# Side-chain requirements of a minibinder against a 2Fe-2S ferredoxin

The target was a 2Fe-2S ferredoxin from Pseudomonadota: MVKITFVQPDGSQQVVDATPGMTVMEAAKANLVPGIEAECGGACACATCHVYVDPEWREKTGEPSEMEEDMLDFAFDVREESRLSCQIKVTEELDGLVVRVPEKQF

The starting design was a minibinder of 67 residues: SRRRREAFQEYKRHYLRKRDEKMERARRRYRRGELSSYELYESLESIEEMAIAMIIAAARRVLRNYQ

Co-folded model of the target and the binder:
């Protein structure tokens, strides 16, 4: 089990359990984390699963691919720390991961 | 309803603007010789597909939120 913390724009937090092999988006959806819409159902075809990854975790989550970067351009409030949560596969190294939910997905 | 249509049009306008910006970047790369004609074509098609996906997602959101 890997524990992931989702931080809401108001500072509230939700810690969820995730199984290695699923995506961060899937963990969020399974636990009803507010603000991660995933309107395309995780098919990697939309930017509604946008999150921010705290800098301390960037090396372990890896860098976005060109496809993810291209899709991120369609998200709101894109920052250097932006990722699509459907593109972050949960691994044992990510235990304790903290991601921030953007204020606006649409 | 009117609110639903206005909300959808706002989302659509946003994503079409993003589409146009990305397409213009791809065309500039092509003019600089960084892309072949085929690569430009594939890039433009990919950008269009991404924009359509976001517009569809926005339509689903509007229907859910505004009934």
């Amino acid at each position: 089990m890997v524990k992931i913390t989702f931080v809401q724009p108001d500072g509230s937090q939700q810690v969820v359990d995730a199984t290695p092999g699923m995506t961060v988006m899937e963990a969020a959806k399974a636990n009803l984390v507010p603000g991660i819409e995933a309107e395309c159902g995780g098919a990697c075809a939309c930017a509604t699963c946008h999150v921010y990854v705290d800098p301390e975790w960037r090396e372990k989550t890896g860098e976005p691919s060109e496809m993810e970067e291209d899709m991120l351009d369609f998200a709101f409030d894109v920052r250097e720390e932006s990722r699509l949560s459907c593109q972050i596969k949960v691994t044992e190294e990510l235990d304790g991961l903290v991601v921030r939910v953007p204020e606006k997905q649409f | 309803s009117r609110r639903r249509r206005e909300a959808f049009q706002e989302y659509k306008r946003h994503y079409l603007r993003k589409r146009d910006e990305k397409m213009e970047r791809a065309r500039r790369r092509y003019r600089r010789g960084e892309l072949s004609s085929y690569e430009l074509y594939e890039s433009l098609e990919s950008i269009e597909e991404m924009a359509i996906a976001m517009i569809i997602a926005a339509a689903r959101r509007v229907l859910r939120n505004y009934q």

The site comprised the target's helical residues M67, D70, M71, D73 and F74, together with loops bearing E37, E39, A45 to T48, A75, F76, Q105 and F106. It thus mixed acidic side chains with aromatic and other nonpolar surface. The binder initially met it with two helices: helix 1 lay against target D70, D73 and F76, helix 2 ran from target D70 and M71 past C46 and A47 to E37 and E39, and both touched target F74 and F106.

All structures were computed, and every statement about binding rests on a prediction, not a measurement. Each mutant was compared with the working design, the best sequence found up to that point.

## 1. R19L

With R19L in helix 1, the design was expected to be a stronger binder. Arginine had only grazed target F74, and leucine did the same, while binder Y15 lost its contact with target F76. The contacts therefore did not explain the gain. This mutant became the working design.

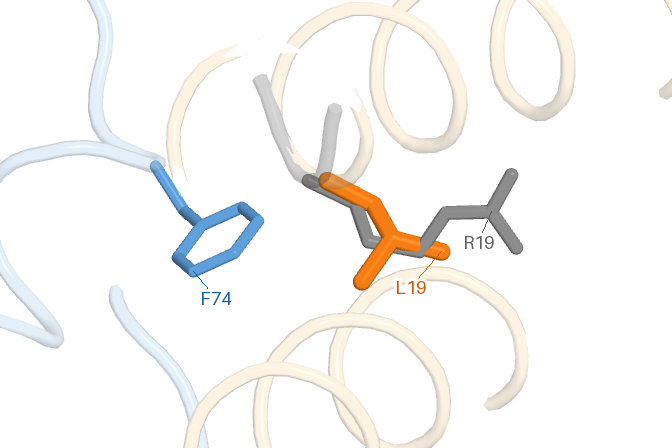
R19L beside target F74, with the old side chain in gray, the new one in orange and the target in blue. In every panel, a dashed line is a polar contact in that particular model; the description keeps to bonds found in a majority of the models.

## 2. H14Y

The H14Y mutant was expected to be a weaker binder and was set aside. Histidine at this helix 1 position had rested against target F76, whereas tyrosine found no lasting partner. Although aromatic rings often pair well, the larger ring may have been unable to sit where the imidazole had.

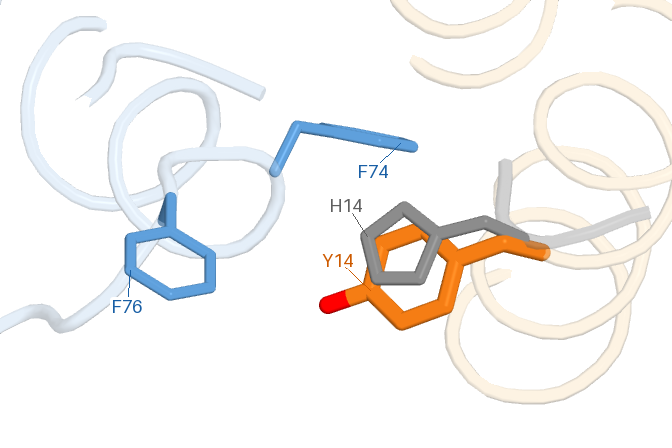
H14Y with target F74 and F76.

## 3. M50Y

M50Y, in helix 2, gave what was expected to be a much weaker binder. Tyrosine touched the same target residues as methionine, namely D70, M71 and F74. In helix 1, however, H14 lost contact with target F76 and R25 lost its salt bridge to target D73. A rigid ring in place of a flexible chain may have altered how the binder sat on the site. M50 was retained.

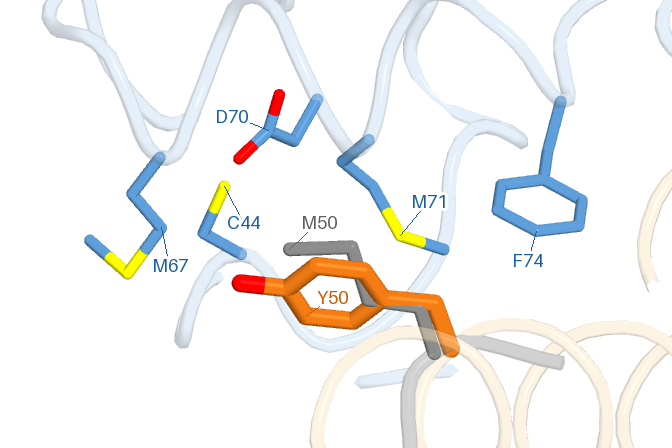
M50Y among target C44, M67, D70, M71 and F74.

## 4. E21K and S43T

Combining E21K in helix 1 with S43T in helix 2 left predicted binding about the same. Neither position engaged the target consistently before or after mutation, which probably explains why even a charge reversal was tolerated. Neither mutation was kept.

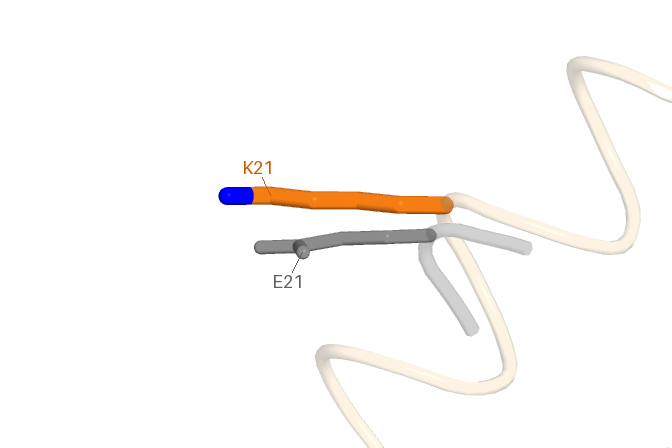
E21K, with no target residue near enough to be drawn.

## 5. I47L

The helix 2 mutant I47L was expected to bind about as well as the working design. Isoleucine had brushed target F74, while leucine lay against target D70. Binder R29 gained a salt bridge to target E66 and binder M50 reached target M67, but binder H14 and A58 parted from target F76 and F106, respectively. These gains and losses may have offset one another, and I47 stayed.

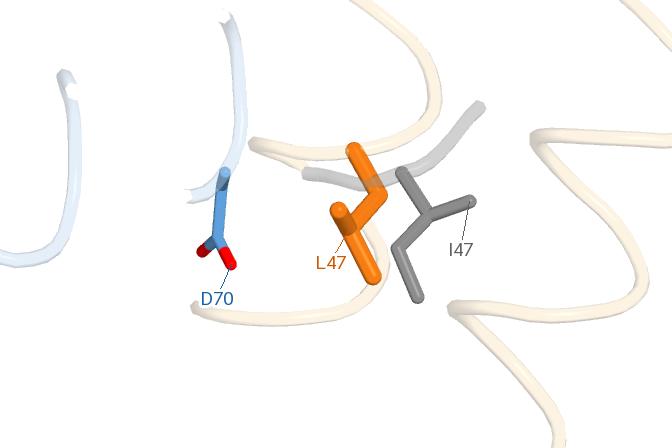
I47L next to target D70.

## 6. K18E

A much weaker binder was expected from K18E in helix 1. Lysine had lain against target F74, but the mutant could not be placed reliably on the target, so its contacts could not be read. Repulsion between the new glutamate and nearby target D73 was one plausible cause. The mutation was discarded.

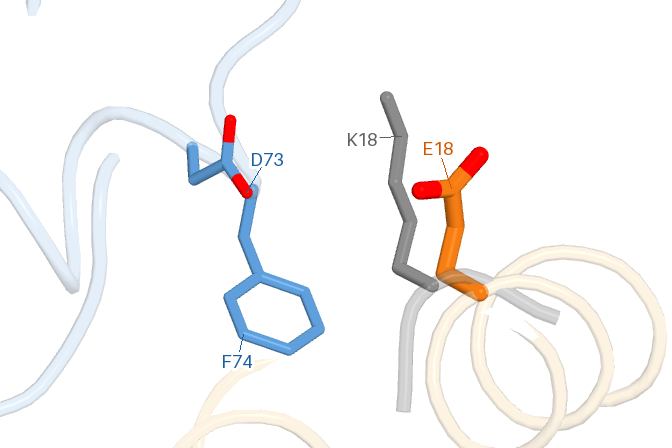
K18E with target D73 and F74.

## 7. R64I

R64I, near the end of helix 2, made no appreciable difference to expected binding. Arginine had formed salt bridges with target E37 and E39, and isoleucine made no persistent contact in their place. The bridges apparently contributed little overall, as is common for ion pairs exposed to water. The working design kept R64.

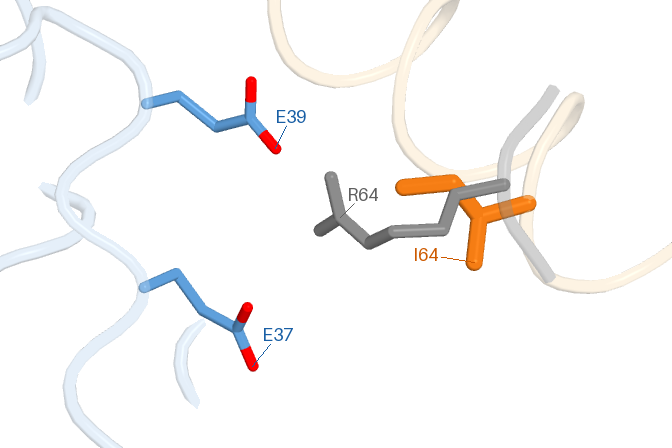
R64I with target E37 and E39.

## 8. R60F

After R60F in helix 2, the design was expected to be a weaker binder. Arginine had donated a hydrogen bond to the backbone of target E39. The phenylalanine side chain, which has no donor, only skimmed that residue. Losing a polar contact without gaining real packing probably accounted for the decline, and the mutation was dropped.

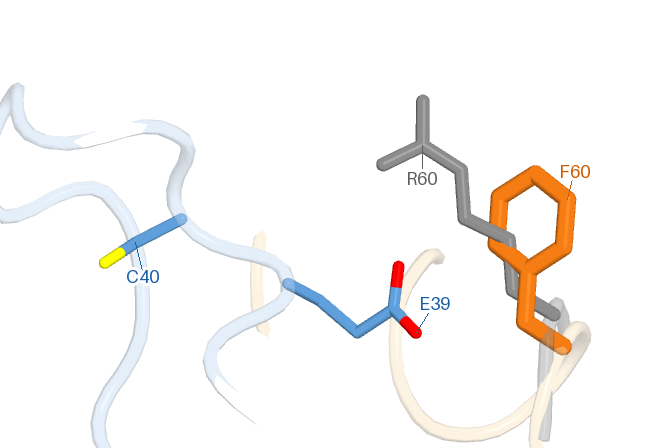
R60F beside target E39 and C40.

## 9. S46K and M54N

The mutant carrying S46K and M54N, both in helix 2, was expected to be a stronger binder. Binder S46 had lacked a regular partner, whereas K46 formed a salt bridge with target D70. Binder M54 had touched target C46, A47, M71 and F74; the shorter N54 kept the C46 contact and hydrogen-bonded to the backbone of target A47.

The rest of the interface also shifted. Binder H14 gained a hydrogen bond to the backbone of target F74, and binder E10 and Y11 met target F106 and F76, respectively, while binder A57, A58 and R61 lost their hold on target F106. A lysine suits an acidic helix and an amide suits accessible loop backbone, but neither mutation was tested alone, so the credit could not be divided. Both were carried forward.

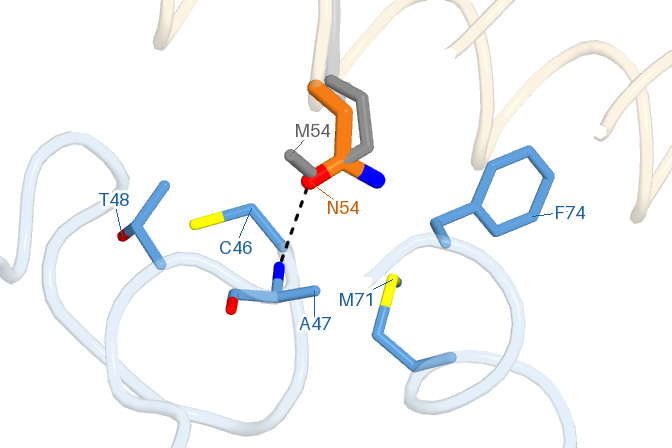
M54N among target C46, A47, T48, M71 and F74.

## 10. H14Y and N54V

Together, H14Y and N54V were expected to yield a much weaker binder. In the working design, H14 had hydrogen-bonded to the backbone of target F74 and A75 and leaned on target F76, while N54 had touched target C46 and bonded to the backbone of target A47. No dependable binding arrangement emerged for the mutant. Valine cannot make a side-chain hydrogen bond, and H14Y had already been unfavorable alone, so both may have contributed. Neither was adopted.

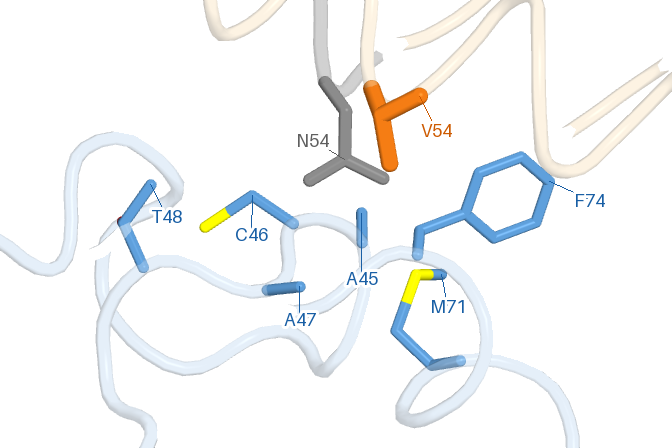
N54V with target A45 to T48, M71 and F74.

## 11. R61H

R61H in helix 2 produced what was expected to be a stronger binder. Arginine had lain against target E37 and K104, close to the positive charge of the latter; histidine settled against target F106 instead. Binder A58 regained target F106, and binder K22 regained its packing against target D70. The recently acquired contacts of binder E10 and Y11 disappeared, as did the salt bridge from binder K46.

Relief of charge repulsion and a compact ring against the phenylalanine could each have helped. R61H joined the working design.

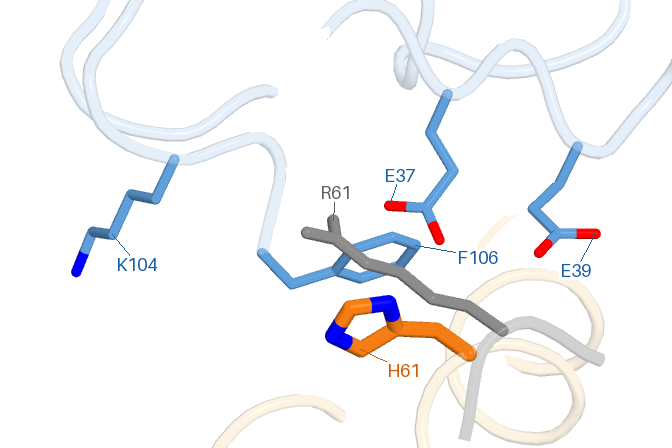
R61H with target E37, E39, K104 and F106.

## 12. K22R

The K22R mutant, altered in helix 1, was expected to be a weaker binder. Both lysine and arginine lay against target D70, D73 and F74 and formed salt bridges with the two aspartates, so the contacts offered no explanation. Positive charge alone was apparently not sufficient here, and K22 remained.

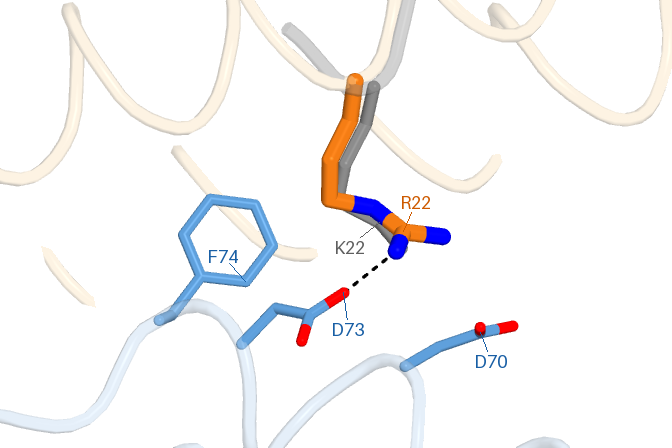
K22R beside target D70, D73 and F74.

## 13. A51K

With A51K in helix 2, a much weaker binder was expected. Lysine contacted target F74 just as alanine had, so no lost partner accounted for the result. A long, charged side chain may have been costly to accommodate where a methyl group had met the aromatic ring. The working design kept A51.

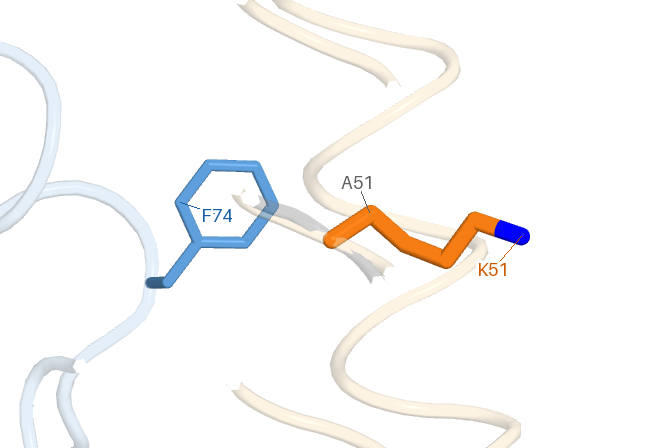
A51K next to target F74.

## 14. L19N and M50V

The pairing of L19N in helix 1 and M50V in helix 2 was expected to make a much weaker binder. Position 19 remained in only glancing contact with target F74. At position 50, valine still touched target F74 but no longer reached target D70 or M71, and binder K22 lost its packing against D70. The contacts pointed to the short reach of valine, although a cost from L19N could not be excluded, since asparagine favors helices less than leucine does. Both mutations were rejected.

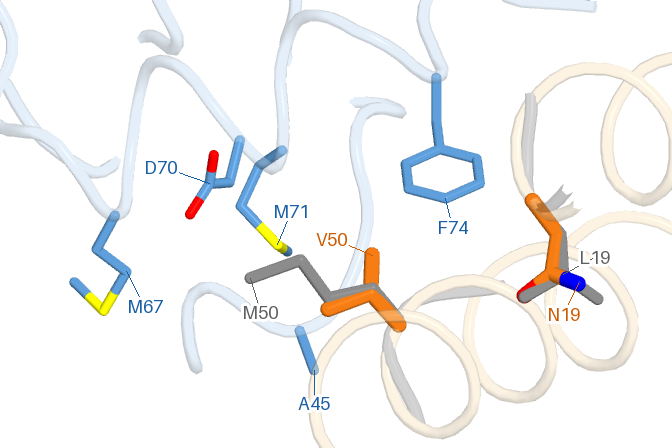
M50V and L19N with target A45, M67, D70, M71 and F74.

## 15. K18Y

K18Y in helix 1 gave a mutant expected to be a far weaker binder. Tyrosine lay against target D73 and F74, as lysine did in the working design, leaving the decline unexplained by contacts. Together with K18E, the result suggested that this position preferred a flexible, positive side chain beside the acidic target helix. K18 was preserved.

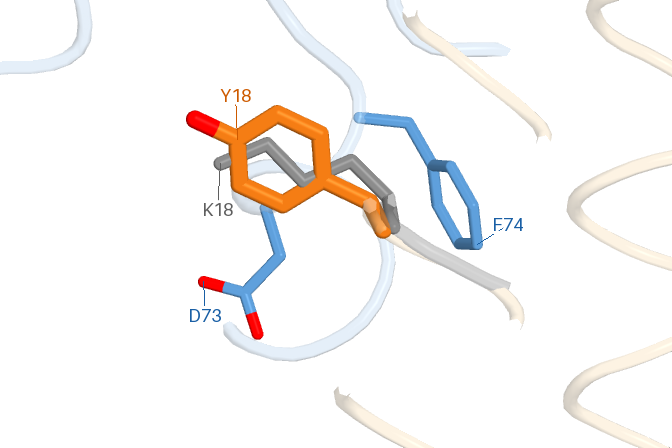
K18Y with target D73 and F74.

## 16. H14L and N54M

A weaker binder was expected when H14L was combined with N54M, a return to the starting residue. Leucine at position 14 made no stable contact, giving up the backbone hydrogen bonds to target F74 and A75 and the packing against target F76. Methionine again touched target C46, A47, M71 and F74, but without the hydrogen bond to A47.

Elsewhere, binder Y15 lost target F74 and F76, while binder K18 bonded to the backbone of target D73 and binder R29 paired with target E66. The new contacts apparently did not make up for those lost, though the effects of the two mutations could not be separated. Neither was kept.

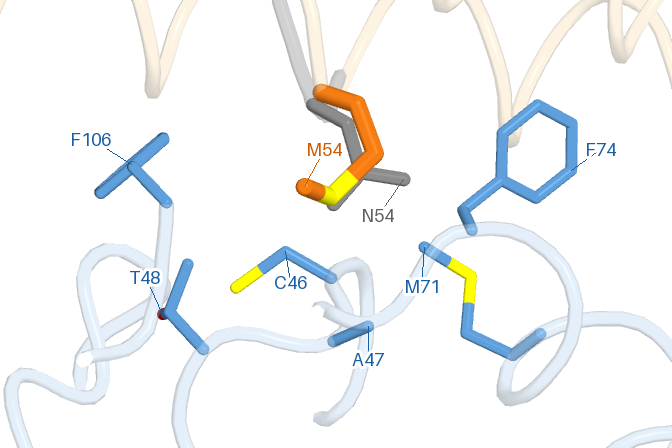
N54M among target C46, A47, T48, M71, F74 and F106.

## The final design and the preferences of the site

The best design overall carried R19L, S46K, M54N and R61H: SRRRREAFQEYKRHYLRKLDEKMERARRRYRRGELSSYELYESLEKIEEMAIANIIAAARHVLRNYQ

It was expected to be a much stronger binder than the starting design, and its interface was predicted with confidence.

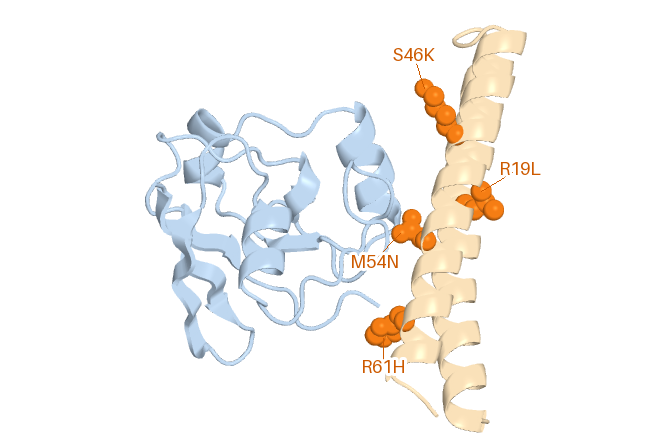
The final complex, with the target in pale blue, the binder in pale orange and the side chains that differ from the start as orange spheres.

The predictions favored a binder that surrounded target F74 with Y15, K18, K22, M50 and A51. Within this group, they preferred lysines at 18 and 22 beside the target's aspartates, a long and flexible nonpolar chain at 50, and a small residue at 51. Leucine was preferred to arginine at the neighboring position 19, for no reason evident in the contacts.

Around this center, the favored design used compact polar side chains to reach target backbone: H14 at F74 and A75, and N54 at A47. N54 had arrived together with K46, whose salt bridge did not persist. Target F106 was covered by binder Y11, A57, A58 and H61, with histidine preferred to an arginine that approached target K104.

The predictions argued against tyrosine at binder positions 14, 18 and 50, glutamate at 18, arginine at 22, lysine at 51 and phenylalanine at 60. They also disfavored replacing H14 and N54 together, or combining L19N with M50V. The changes tried at 21, 43, 47 and 64 mattered little. Overall, predicted binding appeared to depend more on the fit around the target's phenylalanines and backbone than on peripheral salt bridges.